# Minibinder variants against a Tol-Pal thioesterase

The target is the bacterial Tol-Pal system-associated acyl-CoA thioesterase.

Target sequence: MFLWPVRVYYEDTDSGGVVYHANYMKFMERARTEWLRSHGFEQDELARRDGVIFAVHRASLAFLRPARFNDRLQVSVCLAGHGAASLDFIQEVRPQAGAGTRGEGAGVYCRGEVGVACLDAATLRPRRIPPCLRKILRDR

Starting binder sequence: SLRELKITLSLSSEGKARILFKGLAEDLKTVFDLAFIVYRKAVEHSFPFIIDFWFKGGHVFILVTVTVKSMSEFKEIKEAYLEAKKKHRELLG

The predicted pose of the binder on its target:
Amino acid sequence: MFLWPVRVYYEDTDSGGVVYHANYMKFMERARTEWLRSHGFEQDELARRDGVIFAVHRASLAFLRPARFNDRLQVSVCLAGHGAASLDFIQEVRPQAGAGTRGEGAGVYCRGEVGVACLDAATLRPRRIPPCLRKILRDR
Amino acid sequence: SLRELKITLSLSSEGKARILFKGLAEDLKTVFDLAFIVYRKAVEHSFPFIIDFWFKGGHVFILVTVTVKSMSEFKEIKEAYLEAKKKHRELLG
């Protein structure tokens, strides 16, 4: 399971120090970007060399517990499925291992189901996932 | 335009208060800002909630589903819904 660390800064929170909903999506996006990078793929190179970009076309986020300023989090990335032009992720935002008592064993802050479309970089229309990426889809 | 934005509220028999925001895809930031008014209330009261969003036909849809255990809890969410509608009207001028 791929995990990416995130620290919550004041910029991520409302006046009460609670993370804005939109920022869970940003944390999840960063984790997916780093997951792809960990497999050897830079998104700018995919656009330039393979002519594809990726965009979220749907998401379902379950908010289970509030994350707060200065929390140390980890964001998981699980490729749960794919189509010819789409990737389906399951992601969780959890306390980073050993980070504190607020996340004692229970601790999913946010669980997301995220649908990502593969698009032609020039036309922005759906396009088949290029062959170079298909190996990581098979290996999951 | 923001005139295309619609906000609706319903309550199911299972205690699910659902607030649906439908707007033009180009207005995404504003649609999320209005949805924030509702789900911030859920956060403040520790009500469980789910946010779904999707794009279809040049529109964005944001569905905030809040689990409420009583009419008192629902009233808090309804007040946030009304606040979101008021903010929408103010943005229209």
């Amino acid at each position: 399971m791929f995990l990416w660390p995130v620290r919550v800064y004041y910029e991520d929170t409302d006046s009460g120090g609670v993370v804005y909903h939109a920022n869970y999506m940003k944390f999840m996006e960063r984790a997916r970007t780093e997951w792809l990078r960990s497999h050897g793929f830079e998104q700018d190179e995919l656009a330039r060399r393979d002519g594809v970009i990726f965009a979220v076309h749907r998401a379902s986020l379950a908010f289970l517990r509030p994350a707060r300023f200065n929390d140390r989090l980890q964001v998981s990335v699980c490729l749960a499925g794919h189509g010819a032009a789409s990737l389906d992720f399951i992601q969780e935002v959890r306390p980073q291992a050993g980070a504190g008592t607020r996340g004692e064993g229970a601790g999913v802050y946010c669980r997301g189901e995220v649908g990502v479309a593969c698009l032609d970089a020039a036309t922005l229309r759906p396009r088949r996932i290029p062959p170079c990426l298909r190996k990581i889809l098979r290996d999951r | 335009s923001l005139r295309e934005l619609k906000i609706t509220l319903s309550l199911s028999s299972e205690g699910k208060a659902r607030i649906l925001f439908k707007g033009l895809a180009e207005d995404l930031k504003t649609v999320f800002d209005l949805a924030f008014i509702v789900y911030r209330k859920a956060v403040e009261h520790s009500f469980p909630f789910i946010i779904d969003f999707w794009f279809k036909g040049g529109h964005v849809f944001i569905l905030v589903t809040v689990t409420v255990k009583s009419m008192s809890e629902f009233k808090e969410i309804k007040e946030a819904y009304l606040e979101a509608k008021k903010k929408h009207r103010e943005l229209l001028g």

All structures and binding effects described here come from computation, not from experiment.

## F to S at position 49 and F to I at position 53

The starting binder is the template until a variant outranks it. With F to S at position 49 and F to I at position 53, predicted binding is weaker.

Both positions lie on binder strand 3, which pairs with a target strand. F49 packs against target F63 and shares a backbone hydrogen bond with it, and serine does neither. F53 contacts target M25, V56 and A59, whereas isoleucine keeps the M25 contact and the backbone bond to A59. Helix 1 contacts also shift. Reduced hydrophobic packing is a plausible cause, though either edit could be responsible.

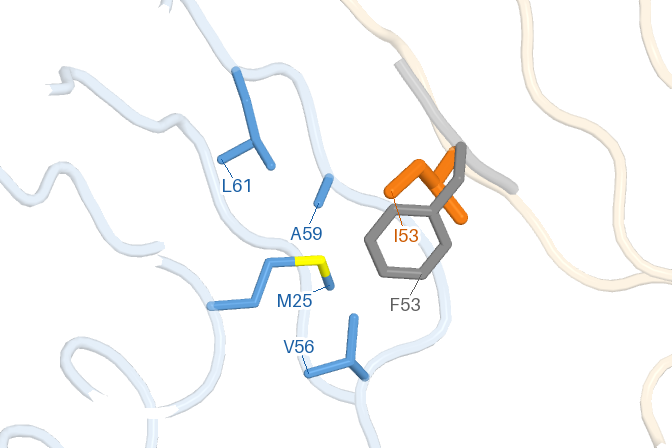
F to I at binder position 53, with the old side chain in gray, the new one in orange and target M25, V56, A59 and L61 in blue. Each close-up shows one of several predicted models, with close polar atoms joined by dashes; some don't hold up in repeat predictions, and the text doesn't count them.

## R to K at position 40

R to K at position 40 leaves predicted binding about the same, and the template stays. Both side chains are positive, and neither holds a steady target contact from this site on helix 1. Binder V43 loses its contact with target V18 at no evident cost.

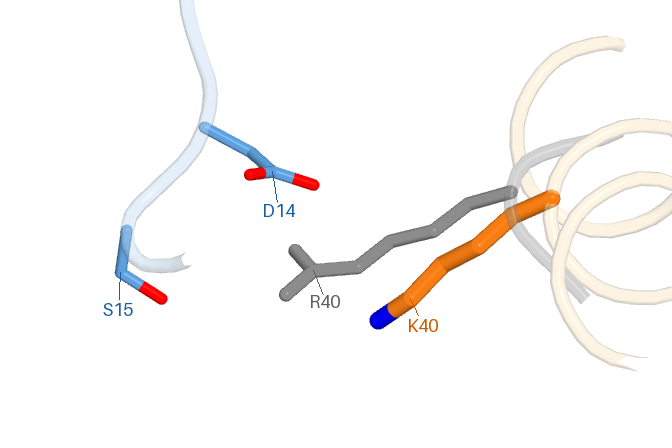
R to K at binder position 40, near target D14 and S15.

## F to V at position 53

The variant with F to V at position 53 comes out far behind in the prediction. The model cannot place it reliably, so there are no new contacts to read. Valine is probably too short to fill the space the ring occupies against target M25, V56 and A59.

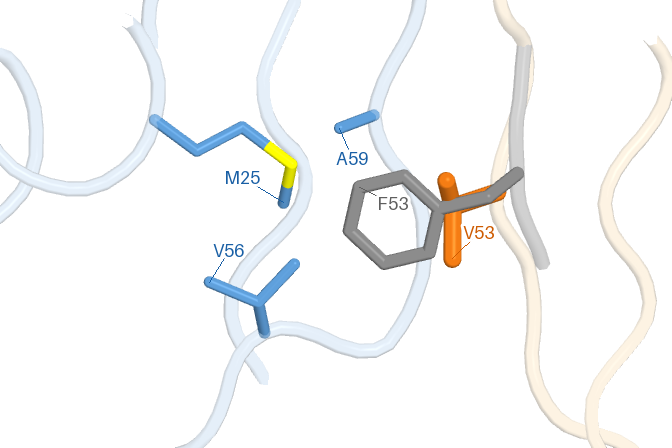
F to V at binder position 53, with target M25, V56 and A59.

## W to D at position 54

W to D at position 54 makes the design much less likely to bind, by the model. W54, on strand 3, only grazes target H57 and R58, and the variant has no dependable bound structure, so contacts do not explain the size of the loss. Aspartate is a poor strand former and may unsettle the pairing strand.

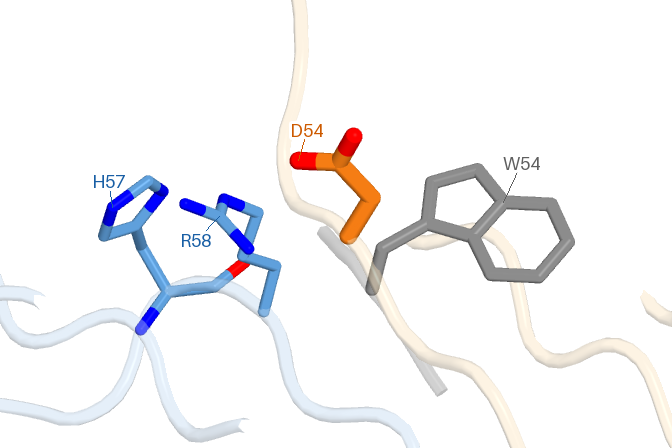
W to D at binder position 54, beside target H57 and R58.

## F to H at position 32

F to H at position 32 comes out level with the template in the prediction and is not kept. F32, on helix 1, rests against target H21 and M25, while histidine makes no lasting contact. The ring's packing therefore seems to contribute little.

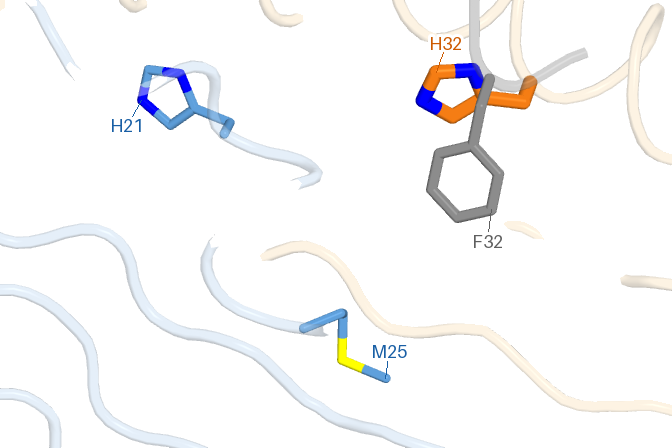
F to H at binder position 32, with target H21 and M25.

## F to Y at position 32

Expected affinity hardly moves with F to Y at position 32, so the template stands. Tyrosine gives up the packing against target H21 and M25 and just brushes A22, further evidence of a tolerant position.

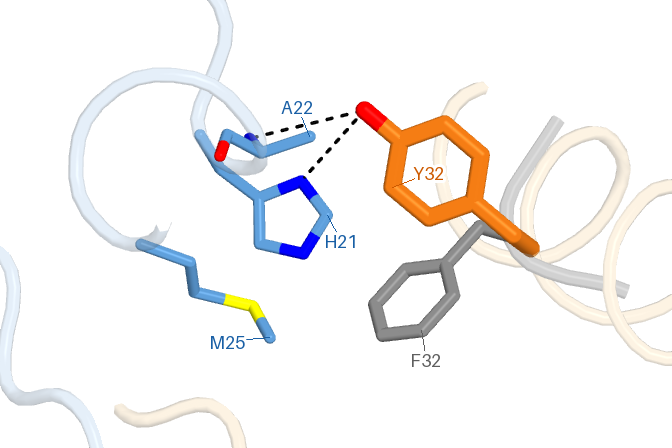
F to Y at binder position 32, with target H21, A22 and M25.

## R to E at position 40

With R to E at position 40, the design is about as likely to bind, by the model, and the edit is set aside. Neither residue engages the target steadily, which may be why reversing the charge matters so little. Binder F36 and V43 lose their respective contacts with target Y20 and V18 without apparent penalty.

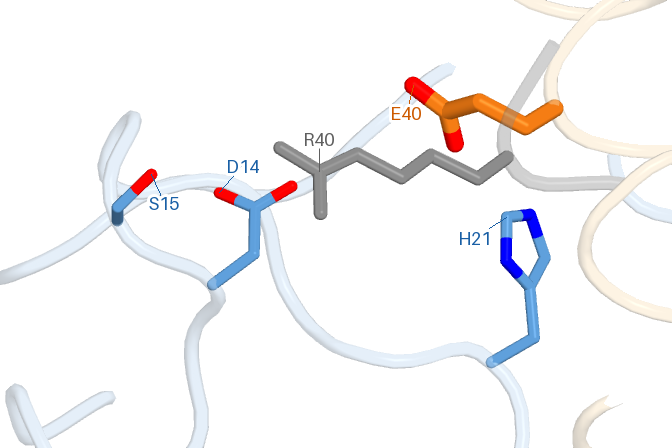
R to E at binder position 40, near target D14, S15 and H21.

## I to T at position 50 and F to N at position 55

Together, I to T at position 50 and F to N at position 55 are expected to reduce affinity. Threonine retains isoleucine's contact with target A62 and adds L61. Further along strand 3, asparagine only skims target H57, where the phenylalanine packs. Binder F53 also loses its packing against target M25 and A59. That end of the strand may sit less snugly, but the two edits cannot be judged separately.

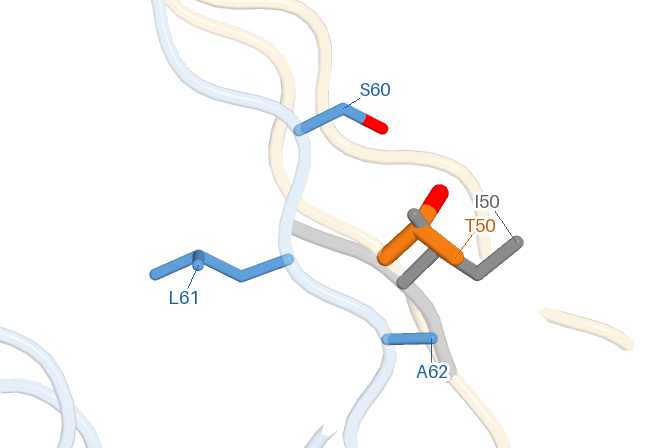
I to T at binder position 50, opposite target S60, L61 and A62.

## R to Y at position 40

R to Y at position 40 comes out behind in the prediction. Tyrosine, like arginine, finds no stable partner on the target. Binder V43 loses contact with target V18, but that also happens in neutral variants, so the contacts leave this result unexplained.

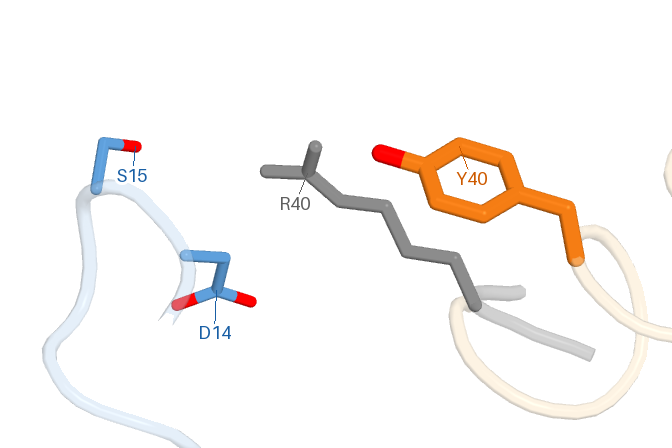
R to Y at binder position 40, near target D14 and S15.

## D to L at position 52 and F to W at position 53

Predicted binding is much weaker with D to L at position 52 and F to W at position 53. In the template, D52 hydrogen bonds to target S60 and F53 fits against target M25, V56 and A59. For the variant, no trustworthy arrangement emerges. Leucine's side chain cannot make that hydrogen bond, and tryptophan may be too bulky, so either or both could be at fault.

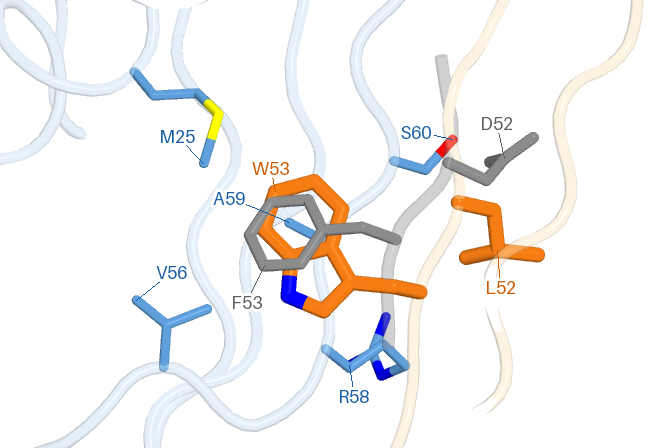
D to L at binder position 52 and F to W at position 53, with target M25, V56, R58, A59 and S60.

## F to N at position 36

F to N at position 36 comes out far ahead in the prediction, and this variant becomes the template.

F36, on helix 1, packs against target Y20, while asparagine contacts both Y20 and H21. One helical turn away, binder Y39 gains a hydrogen bond to the backbone of target V19 and packing against target F63. A smaller, polar residue plausibly suits a surface rich in hydrogen-bonding groups and lets the helix seat better. Some of an edit's benefit may thus come through its neighbors.

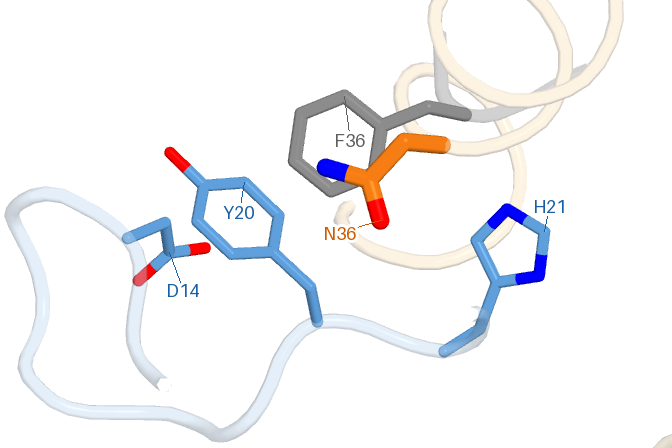
F to N at binder position 36, with target D14, Y20 and H21.

## F to L at position 49

F to L at position 49 is expected to enhance affinity, and it joins N36 in the template. Leucine preserves both the backbone hydrogen bond to target F63 and the packing against it. A compact hydrophobic side chain may fit more comfortably beside that ring, although the unchanged contacts do not account for the gain.

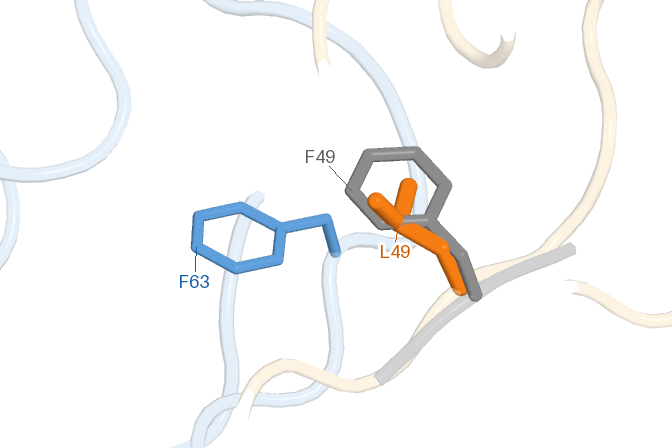
F to L at binder position 49, beside target F63.

## L to W at position 49 and F to Q at position 53

Combining L to W at position 49 with F to Q at position 53 makes the design far less likely to bind, by the model. Tryptophan maintains leucine's interactions with target F63. Glutamine keeps the backbone bond to target A59 but loses the packing against M25, V56 and A59, and binder F32 lets go of target H21. The polar amide at a hydrophobic patch is the likelier cause, though tryptophan may contribute.

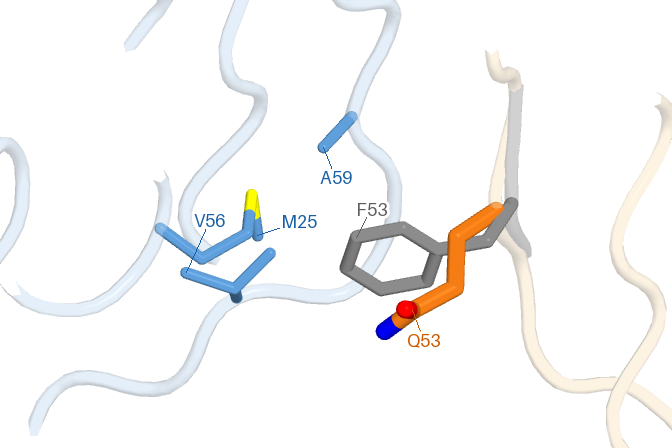
F to Q at binder position 53, with target M25, V56 and A59.

## I to V at position 51

Predicted binding is essentially unchanged by I to V at position 51, so isoleucine stays. The shorter side chain, in the middle of strand 3, no longer reaches target H21. It keeps the packing against target F63 and the backbone bond to target L61, which appear to be enough.

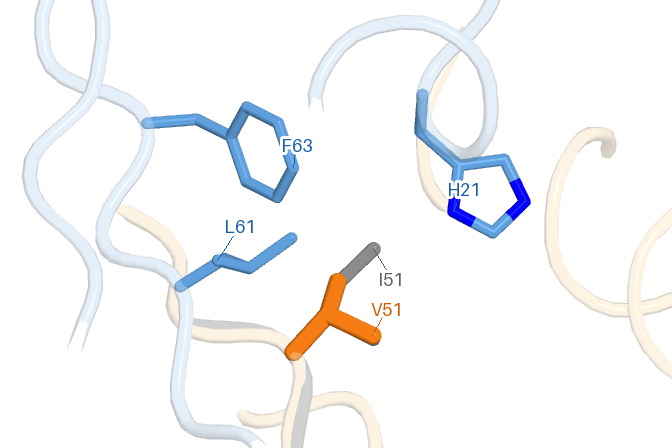
I to V at binder position 51, with target H21, L61 and F63.

## D to G at position 33

D to G at position 33 ties with the template in the prediction and is not carried forward. D33, on helix 1, hydrogen bonds to target Y20, and glycine offers no replacement. The bond may be worth little, as is common when water can satisfy the same groups.

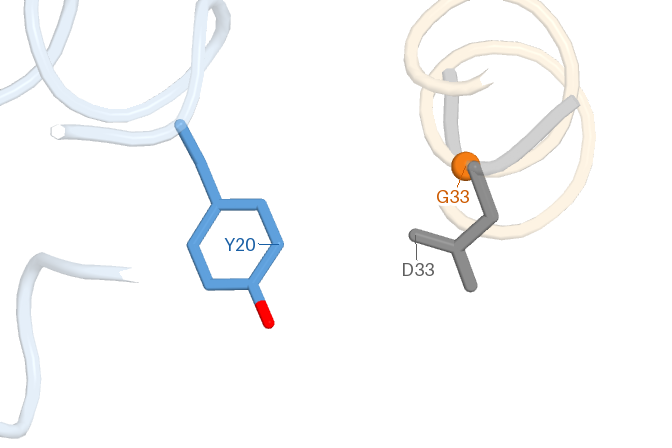
D to G at binder position 33, beside target Y20.

## F to D at position 32

F to D at position 32 has little effect on expected affinity, and the template is retained. Here F32 packs against target H21, A22 and M25 and bonds to H21 through its backbone. Aspartate drops the packing but still hydrogen bonds to H21. Meanwhile binder N36 gains a bond to target H21, and binder F53 a contact with target R58. These gains may offset whatever the ring provides.

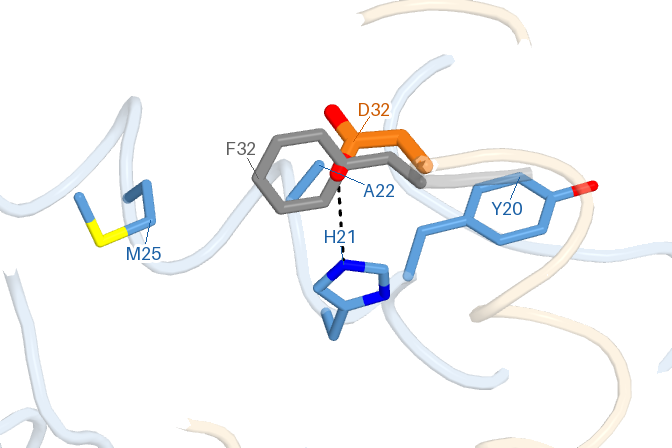
F to D at binder position 32, with target Y20, H21, A22 and M25.

## N to H at position 36

The variant with N to H at position 36 is no more or less likely to bind, by the model, so asparagine remains. Both residues hydrogen bond to target D14 and lie against target Y20 and H21. Histidine adds packing against D14, while binder Y39 loses its bond to the target V19 backbone. Since this ring does as well as asparagine, polarity may matter more here than small size.

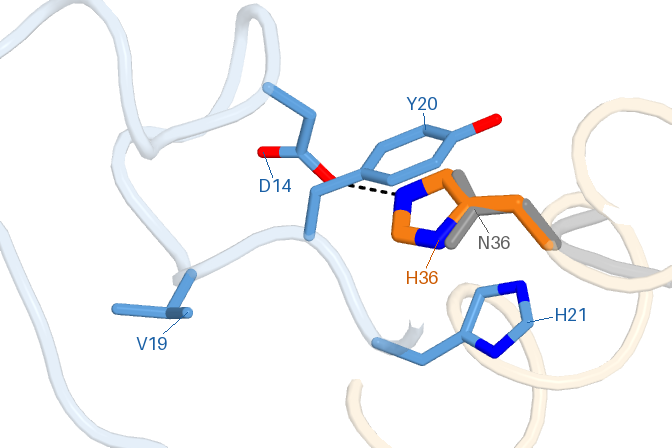
N to H at binder position 36, with target D14, V19, Y20 and H21.

## F to H at position 55

Predicted binding holds steady with F to H at position 55, and the edit is not adopted. Histidine keeps the backbone bond to target H57 but loses the packing against it, and binder F53 stops packing against target A59. Backbone pairing may count for more at position 55 than side-chain contact.

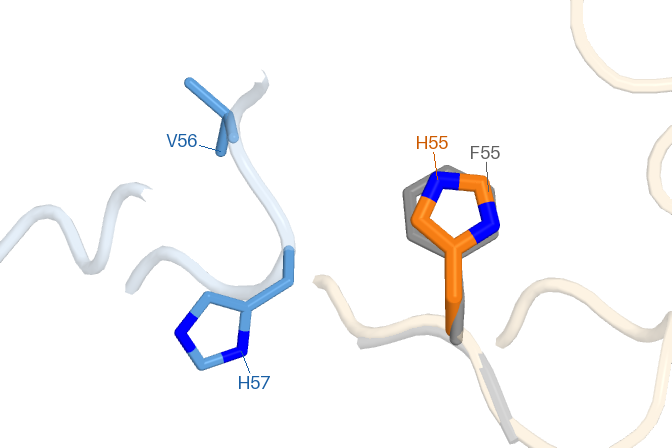
F to H at binder position 55, beside target V56 and H57.

## F to Q at position 32 and F to L at position 53

With F to Q at position 32 and F to L at position 53, predicted binding is stronger, and both edits enter the template.

Of F32's contacts, glutamine retains only target A22. Leucine keeps the packing against target M25 and the backbone bond to A59, while giving up packing against V56 and A59. Binder N36 gains a hydrogen bond to target H21. A ring is evidently not required at position 53, but neither edit can be credited alone. The contacts do not settle the reason, since the same N36 bond also appears in the neutral D32 variant.

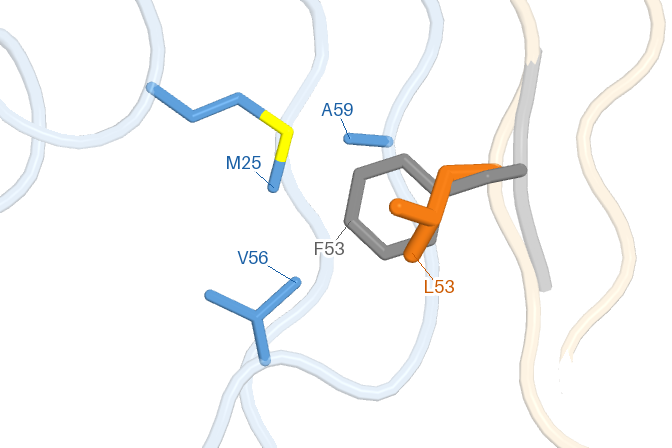
F to L at binder position 53, with target M25, V56 and A59.

## The final design

The best design carries F to Q at position 32, F to N at position 36, F to L at position 49 and F to L at position 53. It comes out far ahead of the start in the prediction, and its interface is modelled with confidence.

Final binder sequence: SLRELKITLSLSSEGKARILFKGLAEDLKTVQDLANIVYRKAVEHSFPLIIDLWFKGGHVFILVTVTVKSMSEFKEIKEAYLEAKKKHRELLG

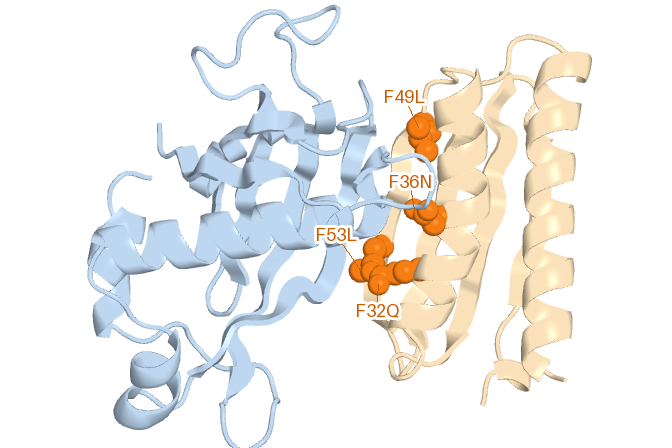
The whole final complex, with the target in pale blue, the binder in pale orange and the side chains that differ from the start as orange spheres.

## What this target wants from a binder

The predictions favor a binder that pairs a strand with the target's own. Binder positions 49, 51, 53 and 55 form backbone hydrogen bonds with target F63, L61, A59 and H57, respectively. Leucine is preferred to phenylalanine at 49, isoleucine or valine serves at 51, and phenylalanine or histidine at 55. Position 53 appears to need a hydrophobic side chain of about leucine or phenylalanine size against target M25. Between these sites, the best design retains D52 for target S60 and W54 beside target R58.

On helix 1, the predictions favor a polar residue, asparagine or histidine, at position 36, facing target D14, Y20 and H21. Binder Y39 links target V19, H21 and F63, though no variant tests it. Position 32 accepts varied side chains, and position 33 can do without its hydrogen bond. Binder R40 forms a salt bridge with target D14 in the final model, yet either charge is tolerated there in the starting design.

The substitutions to avoid, by the model, are valine at 53, aspartate at 54 and tyrosine at 40, and phenylalanine is a poor choice at 36. Serine or tryptophan at 49, threonine at 50, leucine at 52, asparagine at 55, and isoleucine, tryptophan or glutamine at 53 also deserve caution, although each falls behind as part of a pair and is never tested alone.